Interviewer: The target is a DUF5659 domain-containing protein from Actinomycetes.

Target sequence: MRIDEVAEFLLRQGVRPSIFAINTVAVSDAIVLYQEGPNRFAVFYTERGMRVDERIYDSEEEACQGLITQALEAERFARDHEAKTRGRGER

Starting minibinder: NPPRFRVRLEFEFDGELERTEELELPFANPRVLHYIAEDEVDDIAEPDGVRFRLVSFDPLPNAPGKEPGERVYQFTFRSESGEELRVIVRVQPL

Structure prediction before any mutation:
């Protein structure tokens, strides 16, 4: 998977756009994939301009897979939470 | 070997430690940790009919009792009546 394809892939998998971002830190509370060089890719959570839980990859394919795994997991947790909230009648 | 994380949640109700939970996750980013914390807070509050809402998220790089390699986050929830529930989340790589 290439970095310029991964956003469309995640959207097709049903991952909401607010969960991830590509090559930007102008977002809040998102899992970011950022290419810092030809063989340097960072996957991290962004919060108030800080990089949290950062992992560095030297492979575009591995970095994309890292983002995919984290974003899908975050979407699954979001859906599970929303389902519980509806079952309680609270939202 | 895929990375794994021990995640410990410490629930402080009005400053008193009330409950702890521990689990293992393959990824421990704060977005996932937020959903986990909120689900547990809802479970704690449900018997009393109290609802809590997240009001702040704070990474704590200098948290008391922090172990080497540990990351610590604080999620602060507040009820409609002003009660505070803090969830301290400690993440340790395995």

Designer: Every structure here, and every gain, loss or lack of change, is a computed estimate rather than a measurement.

Interviewer: The first candidate changes the binder by F5->M/Y35->R/F57->A/D58->N. What happens?

Designer: Predicted binding is weaker. In the starting binder, Y35 lies against the target's F77, A78 and H81, F57 meets target E47, and D58 forms a salt bridge with target R48. The candidate has no reliable placement on the target, and no single change can be blamed.

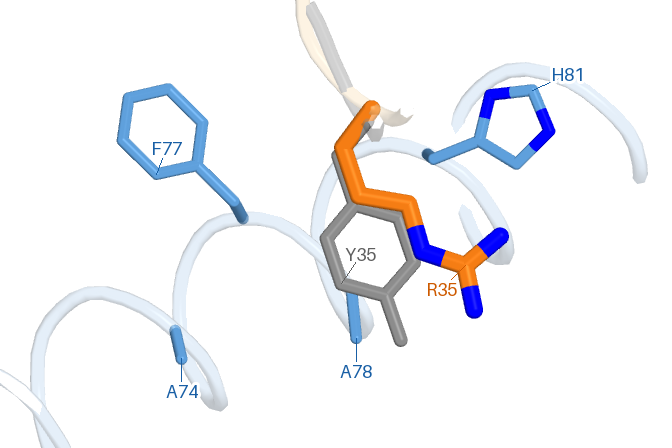
Binder change Y35->R near target F77, A78 and H81, with the old side chain gray, the new one orange and target residues blue. Dashes in these pictures mark polar contacts in a single prediction; the text goes by what most predictions agree on, which may be fewer bonds.

Interviewer: What about R31->P/E38->D?

Designer: The modelled interaction gets weaker. Binder R31 hydrogen-bonds to target S18 and the backbone of target D29, while binder E38 touches target H81. The new arrangement is uncertain, but proline cannot donate hydrogen bonds and aspartate has less reach than glutamate.

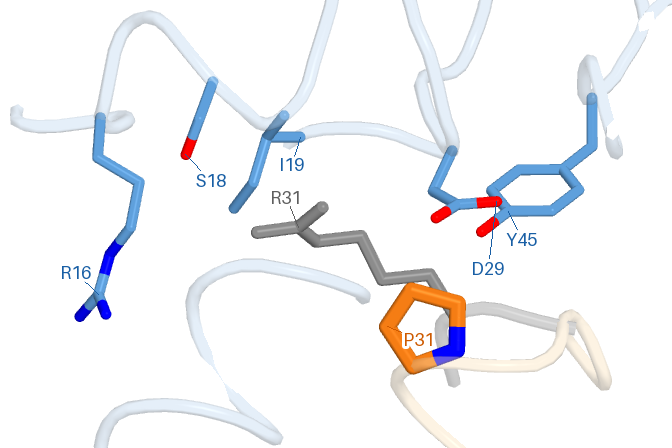
Binder change R31->P near target S18, I19, D29 and Y45.

Interviewer: And I36->V/R51->E?

Designer: It is inferior by the score. I36, on the binder's helix, rests against target F77, whereas loop residue R51 has no lasting contact. Either the smaller side chain or the charge reversal could matter; there is no dependable complex to inspect.

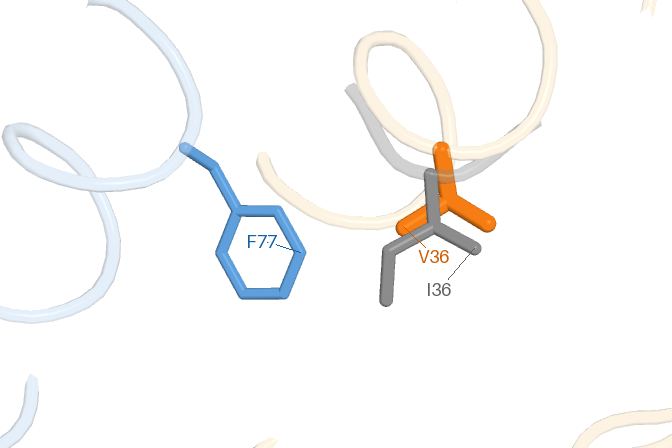
Binder change I36->V beside target F77.

Interviewer: How does R71->Y fare alone?

Designer: It is expected to be a weaker binder. R71 reaches from a binder strand to form a salt bridge with target D53. The variant's position is unclear, but losing the positive charge is a plausible cause.

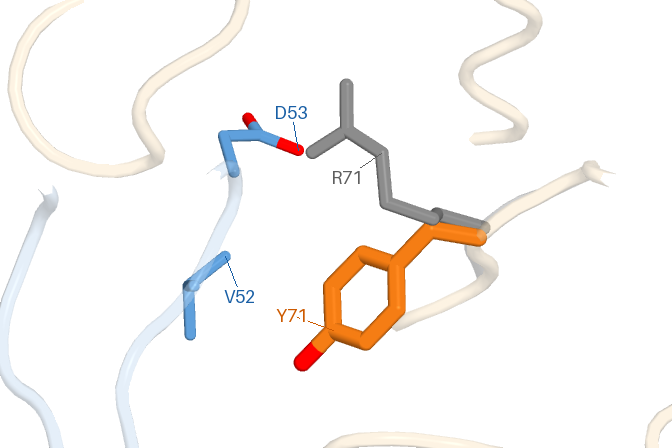
Binder change R71->Y near target V52 and D53.

Interviewer: What comes of F5->Y/L9->F/E16->R/I44->L?

Designer: Predicted binding is essentially unchanged. Binder F5 only grazes target D53 and R55, and none of the new side chains holds a contact. Elsewhere, binder R31 gains a salt bridge to target D29 and loses a hydrogen bond to target S18. The starting design remains the current lead.

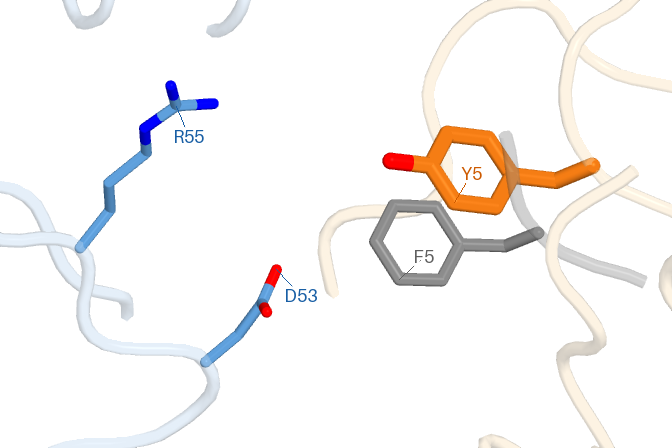
Binder change F5->Y near target D53 and R55.

Interviewer: What about P30->E/R31->E?

Designer: The modelled interaction weakens. Both original residues sit at the start of the binder's helix, against target Y45. The candidate cannot be placed with confidence, though its glutamates might be repelled by the target's nearby D29 and E47.

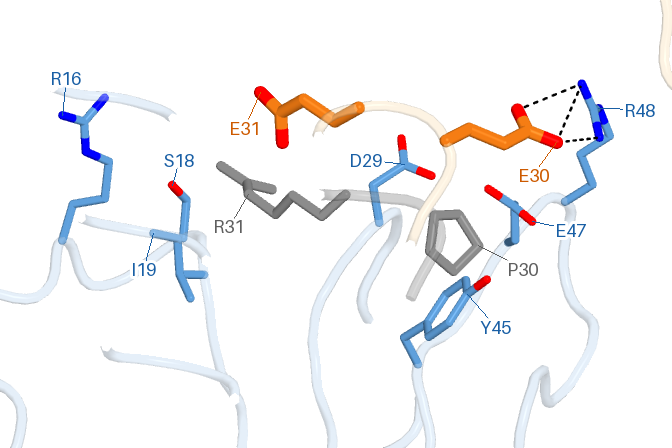
Binder changes P30->E/R31->E near target S18, D29, Y45 and E47.

Interviewer: And Y35->L by itself?

Designer: Predicted binding is weaker. The binder's tyrosine covers F77, A78 and H81 on a target helix. Leucine is hydrophobic but shorter and not flat, so it may fit that surface less well, although its contacts are uncertain.

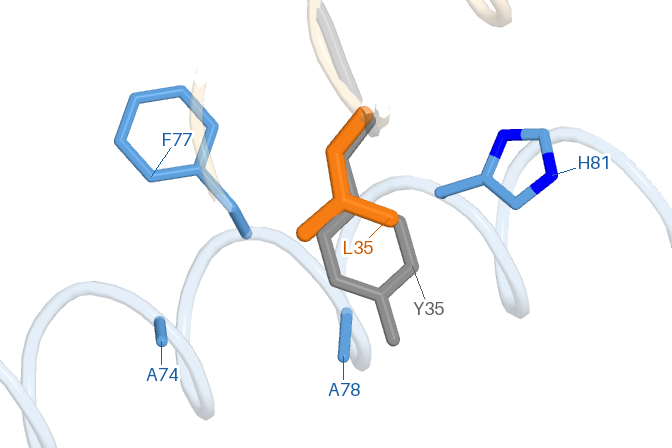
Binder change Y35->L, laid onto the current lead's pose, near target F77, A78 and H81.

Interviewer: What does Y35->F do?

Designer: This too is inferior by the score, and no trustworthy arrangement emerges. Phenylalanine keeps the ring and removes only the hydroxyl, suggesting that a ring alone is insufficient. Binder Y35 shows no hydrogen bond to the target, so the contacts leave this preference unexplained.

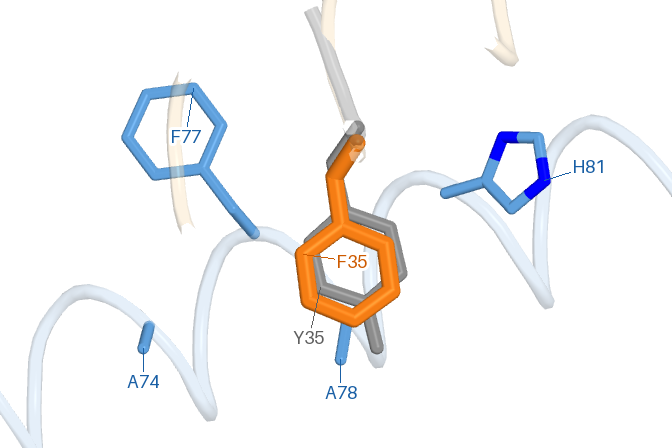
Binder change Y35->F near target F77, A78 and H81.

Interviewer: How about N29->K/Y35->R/D43->L/R51->Q?

Designer: A weaker binder is expected. Besides replacing Y35, it removes the binder's asparagine that hydrogen-bonds to target Q70 and the aspartate that pairs with target R88. Any of these could contribute, and the new contacts are unresolved.

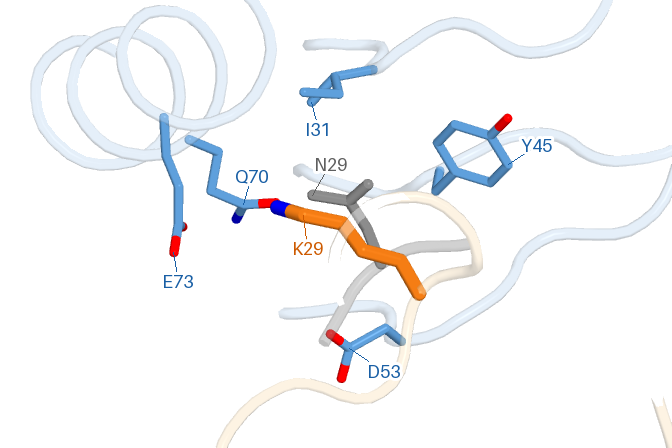
Binder change N29->K near target Y45, Q70 and E73.

Interviewer: What happens with P30->R/F57->W?

Designer: Predicted binding is much stronger, and this becomes the current lead. Binder P30 touches target Y45 and V52; arginine keeps the Y45 contact and adds a salt bridge to target D29. On a binder strand, W57 exchanges phenylalanine's contact with target E47 for packing and a backbone hydrogen bond with target R48. Both the charge pairing and the larger ring plausibly help, but their shares cannot be separated.

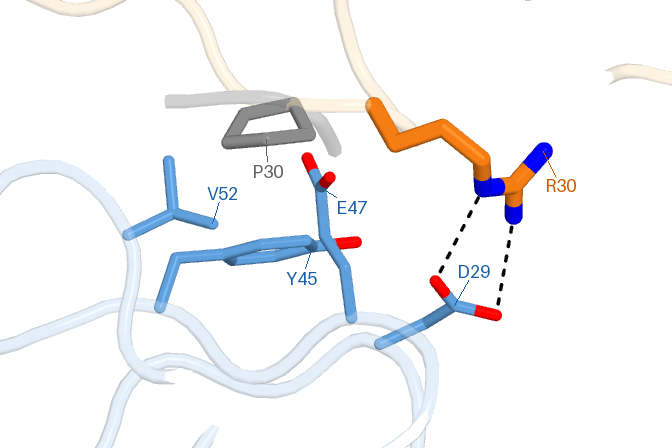
Binder change P30->R near target D29, Y45, E47 and V52.

Interviewer: From that lead, what does F5->M/N29->G/D43->S/R71->K do?

Designer: The modelled interaction gets far weaker. In the current lead, F5 and R71 meet target D53, N29 lies against target Y45, and D43 pairs with target K84 and R88. Serine gives up a charge, lysine shortens the reach and glycine may loosen the loop. Without a reliable placement, these remain possible causes only.

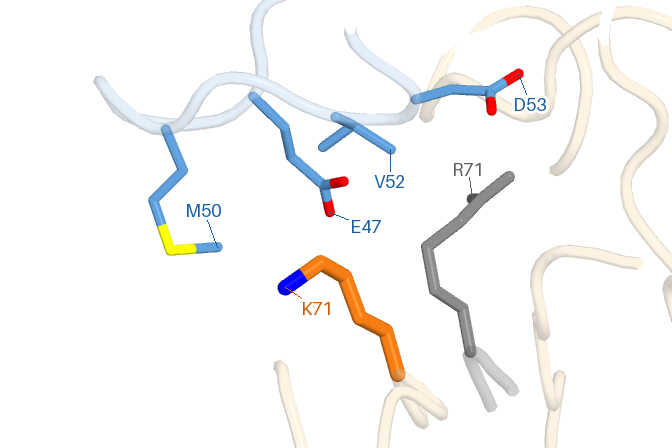
Binder change R71->K near target E47, V52 and D53.

Interviewer: And F27->A/I36->M?

Designer: It is inferior by the score. In a binder loop, F27 sits against target Q70 and E73, which alanine scarcely reaches. Binder M36 keeps isoleucine's contact with target F77. Lost packing at position 27 is a reasonable suspect, though the changes come together.

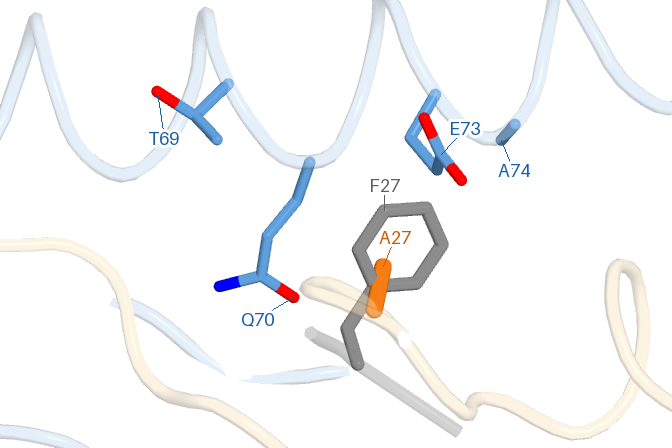
Binder change F27->A near target Q70, E73 and A74.

Interviewer: What about F27->L?

Designer: This is expected to be a much stronger binder, and it becomes the current lead. Leucine retains the contacts with target Q70 and E73 and adds target A74. Its binder neighbours also engage, L25 with target F77 and P26 with target E73 and F77. A medium-sized aliphatic side chain seems to let the loop settle against the target helix better than a rigid ring does.

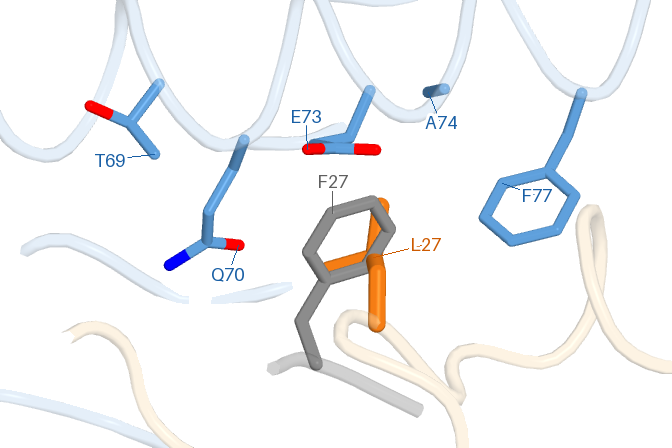
Binder change F27->L near target Q70, E73, A74 and F77.

Interviewer: How does F5->Y/L27->M/E83->D/L85->A compare with that?

Designer: It is superior by the score, so all four changes carry forward. Binder Y5 adds a hydrogen bond to target D53, M27 covers the same target residues as leucine, and positions 83 and 85 make no steady contact. Binder R30 also gains a backbone hydrogen bond to target E47. Y5 has no such contact in the earlier candidate containing it, so any benefit may depend on its surroundings, and it is not isolated here.

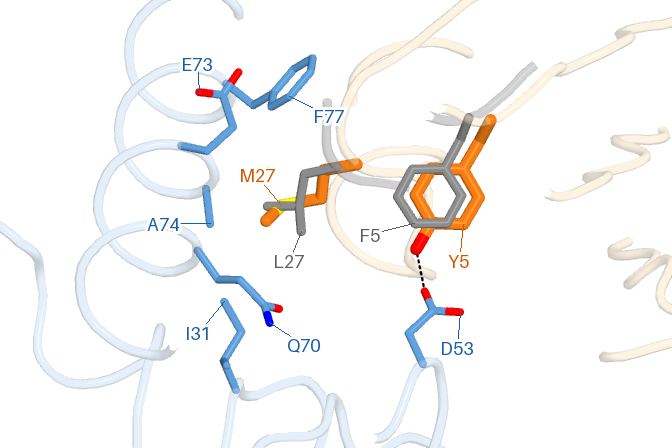
Binder changes L27->M/F5->Y near target D53, Q70, E73 and A74.

Interviewer: What follows from Y35->V/D39->P?

Designer: Predicted binding is far weaker. Binder V35 still reaches target H81 but loses F77 and A78. Binder D39 hydrogen-bonds to target H81 and also contacts K84 and R88, while proline holds none of these and may distort the binder's helix. The salt bridge from binder D43 to target R88 disappears too.

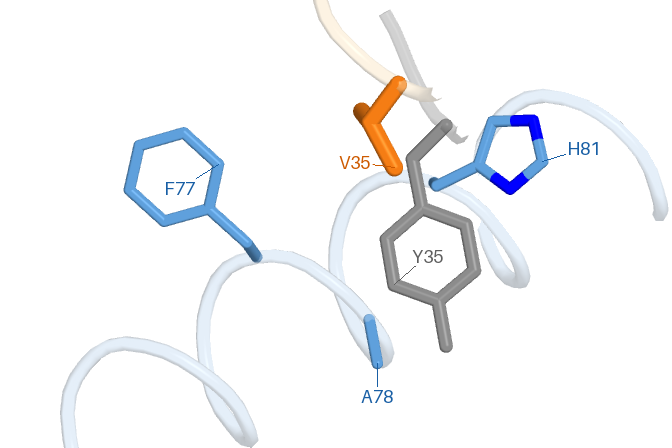
Binder change Y35->V near target F77, A78 and H81.

Interviewer: And D58->L/R71->A?

Designer: The modelled interaction becomes much weaker. Binder D58 only brushes target R48 in the current lead, but R71 lies against target V52 and pairs with D53. Neither replacement keeps a contact. The arginine is probably the greater loss, consistent with R71->Y alone.

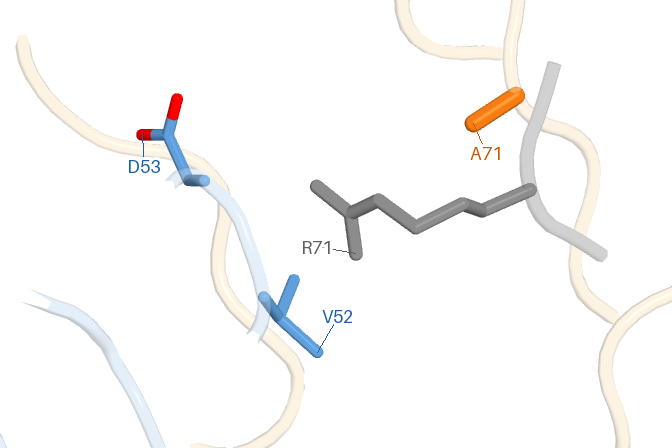
Binder change R71->A near target V52 and D53.

Interviewer: What about M27->I/R31->N/D39->A/D42->E?

Designer: It is expected to be a weaker binder. I27 picks up target Y45 and F77 while losing E73, and E42 gains a salt bridge to target R88. However, N31 loses arginine's links to target S18 and Y45, and A39 loses the hydrogen bond to target H81. Those losses may outweigh the gains.

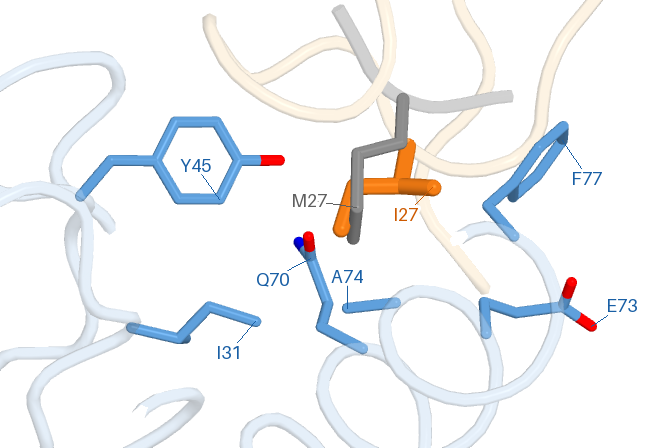
Binder change M27->I near target Y45, Q70, A74 and F77.

Interviewer: Which design comes out best overall?

Designer: The current lead, which differs from the start by F5->Y/F27->M/P30->R/F57->W/E83->D/L85->A. Its predicted binding is far stronger than the starting design's, and its interface is modelled with confidence.

Final sequence: NPPRYRVRLEFEFDGELERTEELELPMANRRVLHYIAEDEVDDIAEPDGVRFRLVSWDPLPNAPGKEPGERVYQFTFRSESGDEARVIVRVQPL

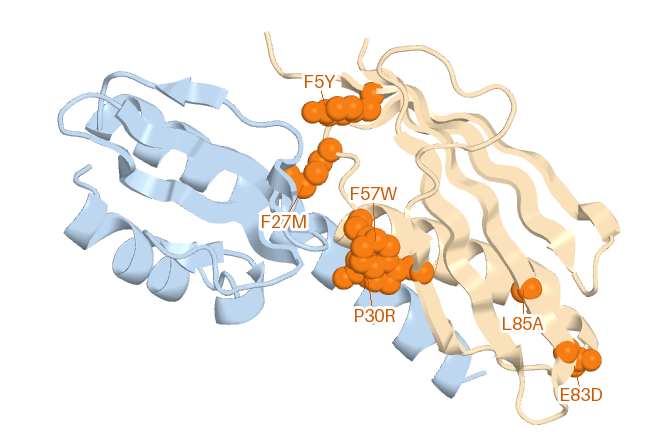
The whole final complex, with the target pale blue, the binder pale orange and side chains that differ from the start as orange spheres.

Interviewer: What does this target want from a binder?

Designer: Along the target helix from Q70 to H81, the predictions favor close packing: leucine or methionine at binder position 27, supported by P26 and V32, and tyrosine at 35, where even phenylalanine falls short. Farther along, they favor keeping the binder's acidic D39, D42, D43 and E46 opposite the target's H81, K84, R88 and R91.

On the target's strands and adjoining loops, they favor positive charge and hydrogen bonding. Binder R30 pairs with target D29, binder R31 bonds to the backbone of target S18 and D29, and binder R71 pairs with target D53. The binder's aromatic Y5, W57 and Y73 meet target D53, R48 and E47, respectively.

The predictions argue most directly against replacing binder Y35 or R71. From combined changes, and so less certainly, they also discourage alanine at binder position 27, acids at 30 and 31, and proline at 31 or 39.